The target is the type II toxin-antitoxin system HicA family toxin from Listeria booriae.

Target sequence: MTPKQMIKLLRQNGFKKVTQRGSHLKMYHPVTERTVIIPMHNQDLGKGLEQCILKAGGSTLTPAYMQ

Starting minibinder sequence: MEPLPGETPSQRLARLMFEHYDILAALVRRRLAELGYGESEEDVPESLVERVTDRIRDILVREMYTGRYVPESEEDMRREARRKLRLYERRNGQ

Predicted complex (target, then binder):
């Protein structure tokens, strides 16, 4: 998925944008207190990085279409 | 300086990268001047400093996510950035 799609998914799951410095965005979930860093460089994150970000965001963060 | 209690790898790297944003850029600028990209640190093109610094930050993020490495302090981040700059220099033939 793209960084934009990842941000949308994380927002749908309660994450908020906190700050962006250079090409890196920090997002934070105020209830679970989880933090993720999203590289904004490219059109696609790649499957490896995508899965790592979802894991860091929470074990229940499955893409909605994969429920 | 110290890891916070209960701090996850993502929280630690985010704290170091976002609270200490300029430290990596200062290291990169100094090294680029040493490599001849400017007669002094002030003469190194800002866009080059930004691009190289962002590349190092991206590597740190990927290493955190893959579980390979996360800096424990500002000093650790500085040391690791120097290592990555040396590897970058070697791969680019200079």
């Amino acid at each position: 998925m793209t960084p934009k799609q990842m941000i949308k998914l994380l927002r749908q799951n309660g994450f908020k944008k906190v700050t962006q410095r250079g090409s890196h965005l920090k997002m934070y979930h105020p209830v679970t207190e989880r933090t993720v860093i999203i590289p904004m460089h490219n059109q696609d994150l790649g499957k490896g990085l995508e899965q790592c970000i979802l894991k860091a965001g929470g074990s229940t963060l499955t893409p909605a279409y994969m429920q | 300086m110290e890891p916070l209690p209960g701090e996850t790898p993502s929280q630690r790297l985010a704290r170091l990268m976002f609270e200490h944003y300029d430290i990596l850029a200062a290291l990169v600028r100094r090294r680029l001047a040493e490599l001849g990209y400017g007669e002094s640190e002030e003469d190194v093109p800002e866009s080059l400093v930004e691009r190289v610094t962002d590349r190092i930050r991206d590597i740190l993020v990927r290493e955190m996510y893959t579980g390979r490495y996360v800096p424990e302090s500002e000093e650790d981040m500085r040391r690791e950035a120097r290592r990555k700059l040396r590897l970058y220099e070697r791969r680019n033939g200079q």

All structures and outcomes described here are computed predictions rather than measurements, and real binding may differ.

Is the binder mutant p.Gln11Arg + p.Met17Ile predicted to improve or spoil binding to the target? It is predicted to spoil it badly. Both swaps lie in the binder's first helix, where Gln11 hydrogen-bonds to the backbone of target Glu33 and Met17 rests against target His24 and Ile37. The mutant cannot be placed reliably on the target, so its contacts are unknown and neither swap can be blamed individually. The starting design remains the parent sequence.

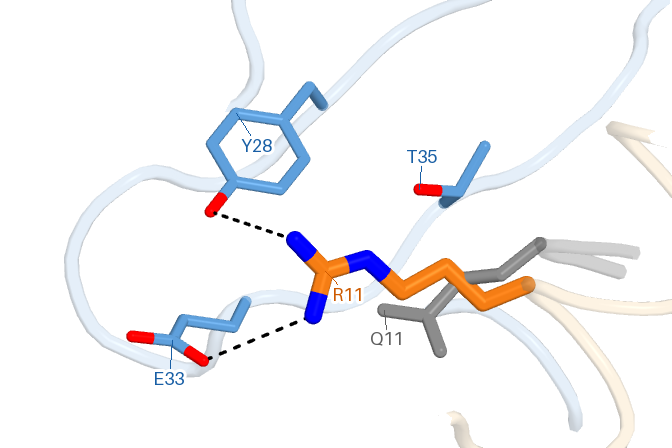
The p.Gln11Arg swap beside target Tyr28, Glu33 and Thr35, with the old side chain in gray, the new one in orange and target residues in blue. Throughout, dashed lines are the polar contacts of just the one model drawn; the description keeps to bonds found in a majority of the models.

Is binding expected to be lost with p.Gln11Arg + p.His20Gln? Yes, predicted binding declines. Arginine again replaces the glutamine that bonds to target Glu33, while binder His20, also in the first helix, has no consistent partner on the target. No dependable complex emerges to explain the decline, and neither swap is kept.

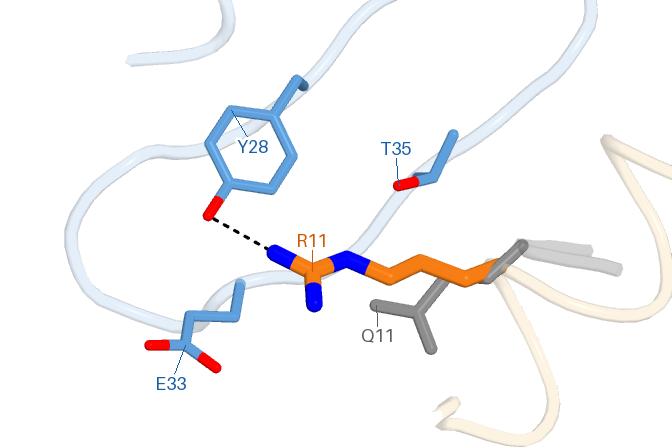
The p.Gln11Arg swap with target Tyr28, Glu33 and Thr35.

Is p.Met17Ile on its own bad news for the binder? Yes, it is very bad news for modelled binding. The flexible methionine that lies against target His24 and Ile37 becomes a shorter, branched residue, and the binder's position becomes uncertain. Perhaps this version of the interface depends on methionine's reach. The parent sequence keeps Met17.

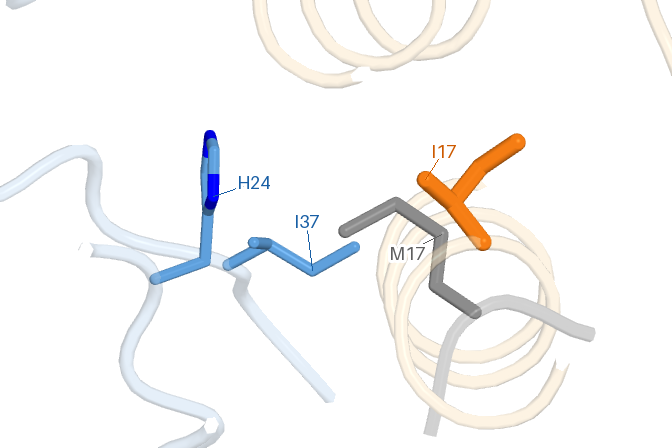
The p.Met17Ile mutant laid onto the earlier design's pose, near target His24 and Ile37.

Can p.Gln11Arg + p.Arg57Met be regarded as beneficial for engagement of the target? Yes, it is predicted to be beneficial. Binder position 11 trades its hydrogen bond to the backbone of target Glu33 for packing against target Thr35. In the binder's second helix, Arg57 only grazes target His24, whereas Met57 settles against it, and an uncharged, flexible chain plausibly suits that ring better. The credit cannot be divided from this mutant, and both swaps enter the parent sequence.

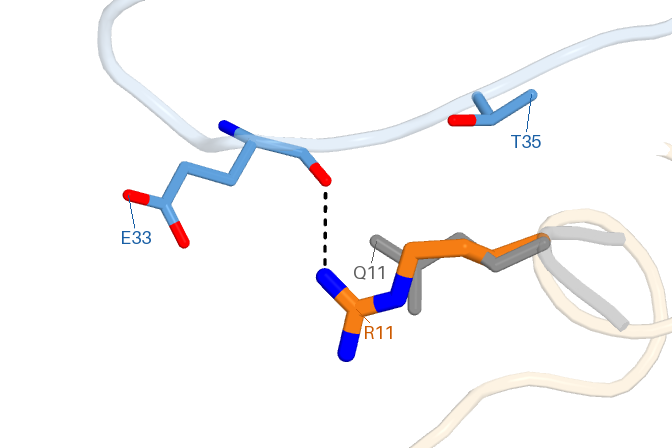
The p.Gln11Arg swap next to target Glu33 and Thr35.

Is p.Met57Gln a gain-of-affinity swap? No, it reduces predicted affinity. Glutamine is close to methionine in size, but at this second-helix position it hardly meets target His24. Since polar arginine also makes little contact there, a nonpolar side chain seems the better partner for the ring. Met57 stays in the parent sequence.

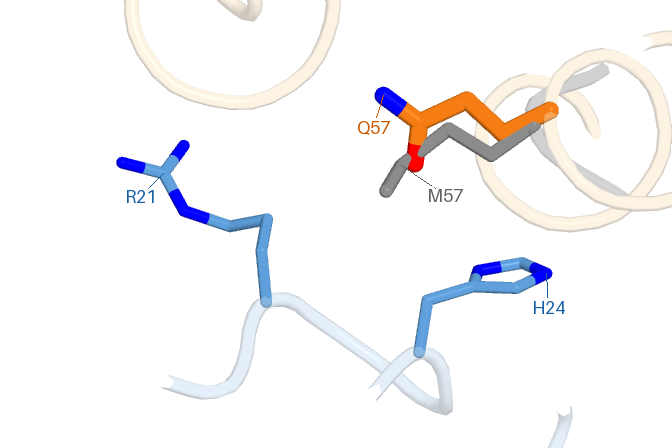
The p.Met57Gln swap with target Arg21 and His24.

Does p.Arg11Leu tend to improve or spoil binding? In the prediction, it spoils it severely. Binder Arg11 lies along target Thr35, and with leucine there is no trustworthy arrangement of the two proteins. Leucine is shorter and has no polar tip, which may suit it poorly to the polar surface around target Glu33 and Thr35. The arginine is retained.

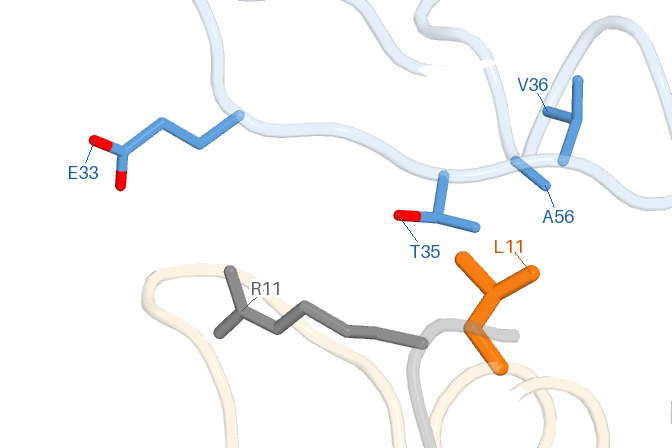
The p.Arg11Leu swap among target Glu33, Thr35, Val36 and Ala56.

Is binding lost with p.Ser10Leu + p.Phe18Trp? Yes, computed binding declines steeply. In the binder's first helix, Ser10 hydrogen-bonds to the backbone of target Thr35, and Phe18 nestles among target Thr19, Gln20, Arg21, His24, Lys26 and Ile37. Leucine removes the hydroxyl, and tryptophan asks for more room than phenylalanine. Either could be responsible, but the mutant's placement is too uncertain to tell. Both swaps are dropped.

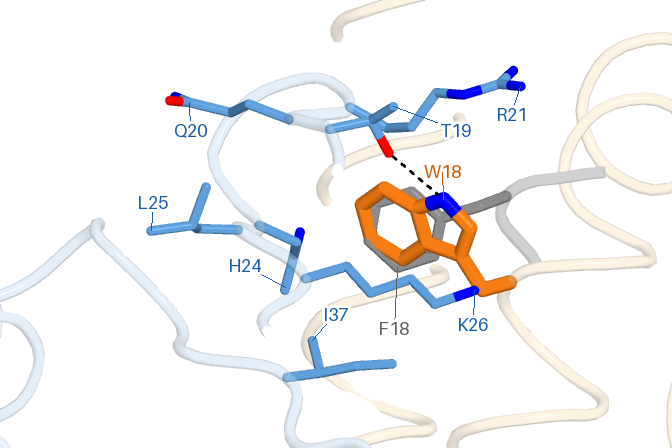
The p.Phe18Trp swap with target Thr19, Gln20, Arg21, His24, Leu25, Lys26 and Ile37.

Is p.Ala26Pro bad news for binding? No, the prediction makes it good news. Neither alanine nor proline keeps up any contact with the target from this first-helix position. Elsewhere, binder Thr8 gains a hydrogen bond to the backbone of target Glu33, and binder Ser10 and Ala14 now meet target Ala56 and Thr35, respectively. In exchange, binder Leu13, Ala14 and Met57 part from target Ile37, Lys26 and His24, respectively. Proline constrains the backbone and may alter how the helix sits, though the contacts alone do not explain the gain. The swap joins the parent sequence.

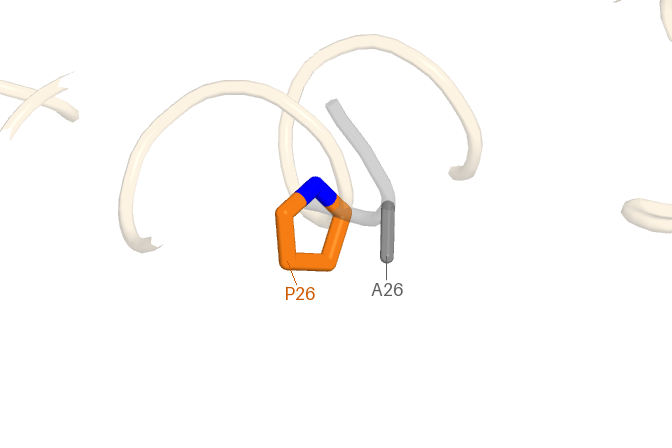
The p.Ala26Pro swap, with no target residue near enough to be drawn.

Can p.Asp54Thr + p.Val61Asn be regarded as beneficial for engaging the target? No, it is expected to be highly detrimental. In the binder's second helix, Asp54 sits against target Gly22 and Ser23 and hydrogen-bonds to target Ser23, His24 and His41, while binder Val61 touches that same His24. Threonine probably cannot reproduce the carboxylate's network, and asparagine makes a nonpolar contact polar. With no reliable complex for the mutant, these causes remain inferences. The parent sequence is unchanged.

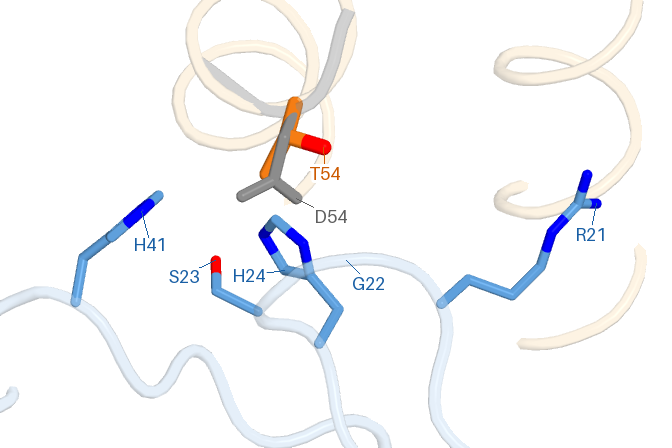
The p.Asp54Thr swap, laid onto the earlier design's pose, with target Arg21, Gly22, Ser23, His24 and His41.

Is p.Arg11Tyr + p.Asp54Asn a gain-of-affinity mutant? No, it greatly reduces modelled affinity. Binder Tyr11 still leans on target Thr35 but lacks the salt bridge to target Glu33 that Arg11 makes in the current parent sequence. Binder Asn54 keeps the contacts with target Gly22 and Ser23 but loses the hydrogen bonds to target His24 and His41. Binder Thr8, Ser10 and Tyr65 also give up contacts. Each swap removes a charge along with polar interactions, so either may contribute, and neither is carried forward.

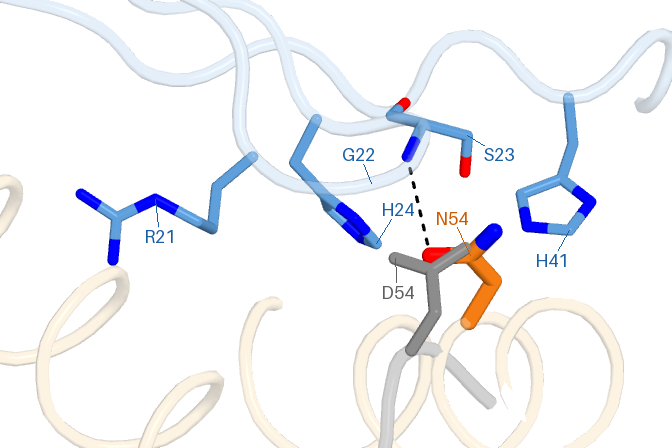
The p.Asp54Asn swap beside target Arg21, Gly22, Ser23, His24 and His41.

Would p.Thr8Ser + p.Arg55Ser improve or spoil binding? It seems to do neither in the prediction. In a binder loop, Ser8 preserves threonine's hydrogen bond to the backbone of target Glu33, though not its packing. In the second helix, Ser55 scarcely reaches target His41, which the longer arginine both touches and hydrogen-bonds. The salt bridge from binder Arg11 and the packing of binder Tyr65 against target Ile37 also disappear. The contacts do not explain why these losses cost so little. The parent sequence stands.

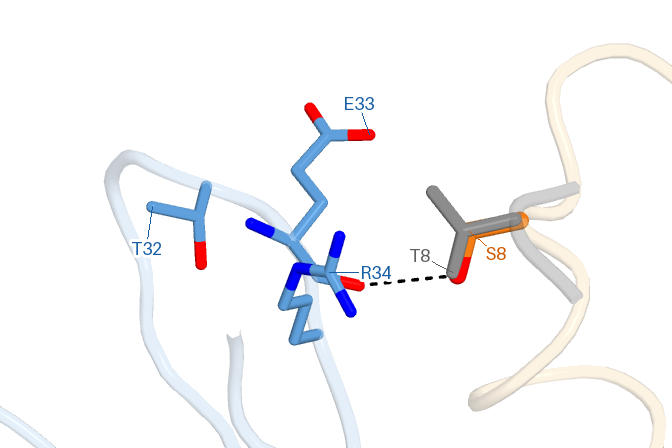
The p.Thr8Ser swap near target Thr32, Glu33 and Arg34.

Is binding lost when p.Met17Ile is made in the current parent sequence? No, predicted binding is roughly preserved. Isoleucine covers target Ile37 as methionine does. Binder Asp54 gains packing against target His41, while binder Arg62 loses its backbone bond to target Leu45 and binder Tyr65 its packing against target Ile37. The same swap is very harmful in the starting design, where Met17 also touches target His24. That contact is now absent, which may be why a shorter chain suffices. The swap is not adopted here.

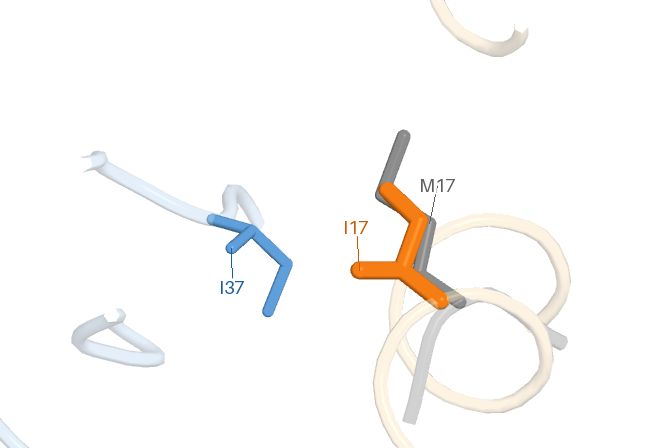
The p.Met17Ile swap beside target Ile37.

Is p.Arg62Tyr bad news for the binder? No, it is neither good nor bad for computed binding. In the second helix, binder Arg62 hydrogen-bonds to the backbone of target Leu45 and touches target Leu49. Tyrosine gives up the bond and lies against target Gly48 and Leu49. Binder Asp22, Asp54 and Asp58 gain contacts while Ser10 and Tyr65 lose some, so the changes may cancel out. The parent sequence keeps Arg62.

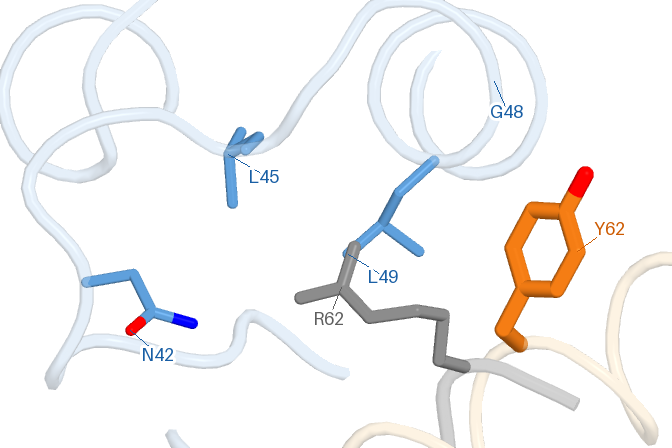
The p.Arg62Tyr swap with target Asn42, Leu45, Gly48 and Leu49.

Can p.Ser10Tyr + p.Asp58Ala be considered beneficial for target engagement? No, it is predicted to be strongly detrimental. Small binder Ser10 bonds to the backbone of target Thr35 and fits against target Ala56, where tyrosine may be too bulky. In the second helix, binder Asp58 hydrogen-bonds to target His24 and His41, which an alanine side chain cannot do. The mutant finds no convincing position on the target, leaving both explanations open, and it is set aside.

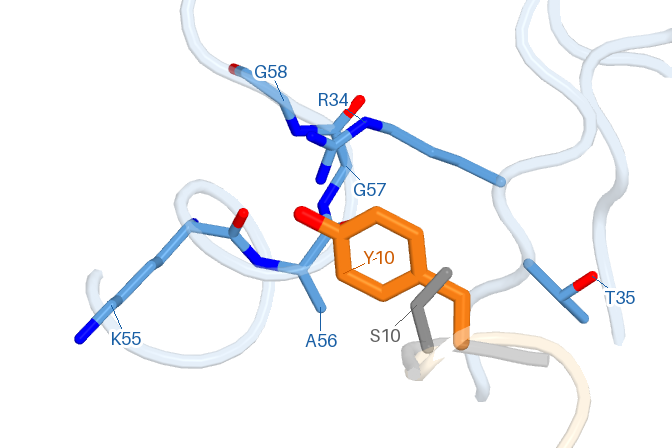
The p.Ser10Tyr swap, laid onto the earlier design's pose, with target Arg34, Thr35, Lys55, Ala56, Gly57 and Gly58.

Is p.Met17Ile + p.Glu19Arg a gain-of-affinity mutant? Yes, predicted affinity improves. Binder Ile17 maintains the contact with target Ile37, while position 19, on the same helix, has no lasting target contact before or after. Binder Asp22 now meets target Arg21 and binder Asp58 bonds to target Asn42, although binder Arg62 loses its bond to target Leu45 and binder Tyr65 its packing against target Ile37. Because p.Met17Ile alone is neutral in this background, the gain appears to need Arg19, by itself or in combination. The charge reversal might act indirectly through nearby binder Asp22. Both swaps pass into the parent sequence.

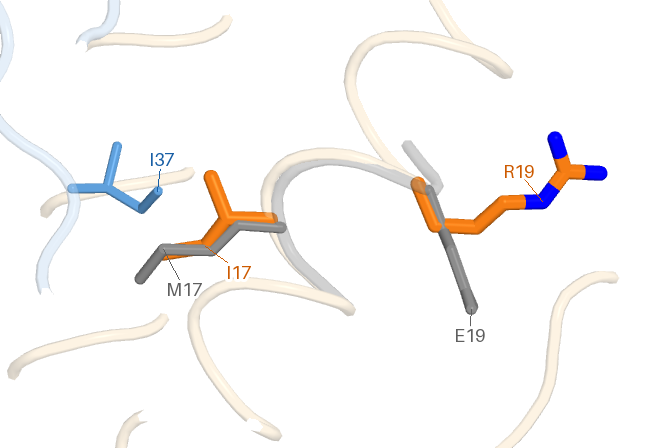
The p.Met17Ile + p.Glu19Arg swaps, shown with target Ile37.

Does p.Ala14Val + p.Ile17Leu tend to improve or spoil binding? It is expected to spoil it badly. In the first helix, binder Val14 adds target Lys26 and Val36 to alanine's contacts with target Thr35 and Ile37, and binder Leu17 still touches that Ile37. However, binder Thr8 loses both its hydrogen bond and its packing with target Glu33. The larger valine may nudge the helix out of place, though leucine's different shape could also matter. Added contacts need not mean a better fit, and neither swap is kept.

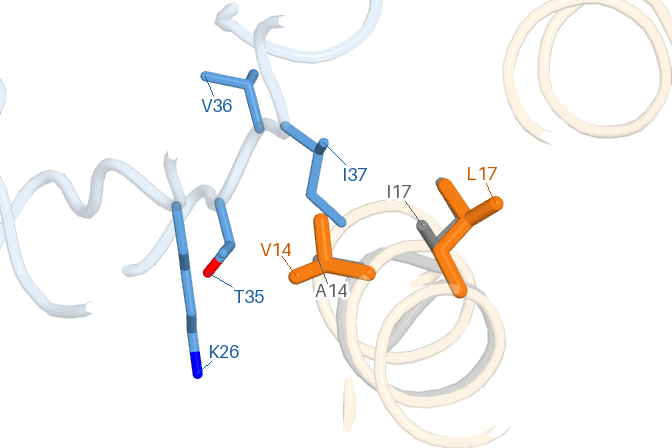
The p.Ala14Val + p.Ile17Leu swaps with target Lys26, Thr35, Val36 and Ile37.

Is binding lost with p.Thr8Ser + p.Phe18Met? Yes, modelled binding declines. Binder Ser8 only brushes target Glu33 and Arg34, without threonine's hydrogen bond. Binder Met18 holds on to target Arg21, Lys26 and Ile37 but misses Thr19, Gln20 and His24. Since Ser8 is tolerated in an earlier mutant, losing the broad aromatic ring is the likelier cause, although neither swap is tested alone. The parent sequence stays as it is.

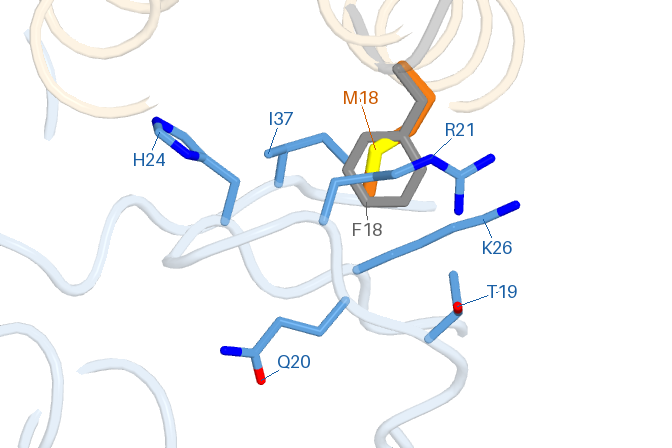
The p.Phe18Met swap among target Thr19, Gln20, Arg21, His24, Lys26 and Ile37.

The best design overall carries p.Gln11Arg + p.Met17Ile + p.Glu19Arg + p.Ala26Pro + p.Arg57Met. It is predicted to bind far better than the starting design, and its interface is modelled with confidence.

Final sequence: MEPLPGETPSRRLARLIFRHYDILAPLVRRRLAELGYGESEEDVPESLVERVTDRIMDILVREMYTGRYVPESEEDMRREARRKLRLYERRNGQ

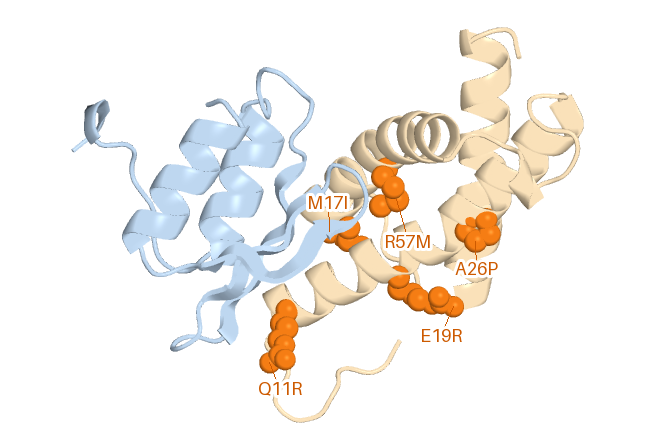
The whole final complex, with the target in pale blue, the binder in pale orange and the side chains that differ from the start as orange spheres.

For this target, the predictions favor a first helix that fits closely against the target's strands. On the binder, that means small residues at Ser10 and Ala14, a long, positive Arg11 beside target Glu33 and Thr35, a nonpolar residue at 17 over target Ile37, and the ring of Phe18 spread across the patch around target Arg21 and His24. Binder Thr8 bonds to the backbone of target Glu33, while binder Tyr21 and the acidic Asp22 engage target Arg21.

On the binder's second helix, the predictions favor carboxylates at Asp54 and Asp58, which between them bond to target Ser23, His24, His41 and Asn42. Binder Tyr65, never swapped, bonds to the backbone of target Ile37 and covers target Leu49, Cys52 and Ile53. Binder Arg19, Pro26 and Met57 also belong to the favored design, despite having no steady target contact in the final complex.

The predictions disfavor mutants that enlarge binder positions 10 or 14, replace Phe18, or remove the charge at 11, 54 or 58, though most of that evidence comes from paired swaps. Position 17 adds a caution: the same swap can be predicted to harm one parent sequence and be tolerated in another.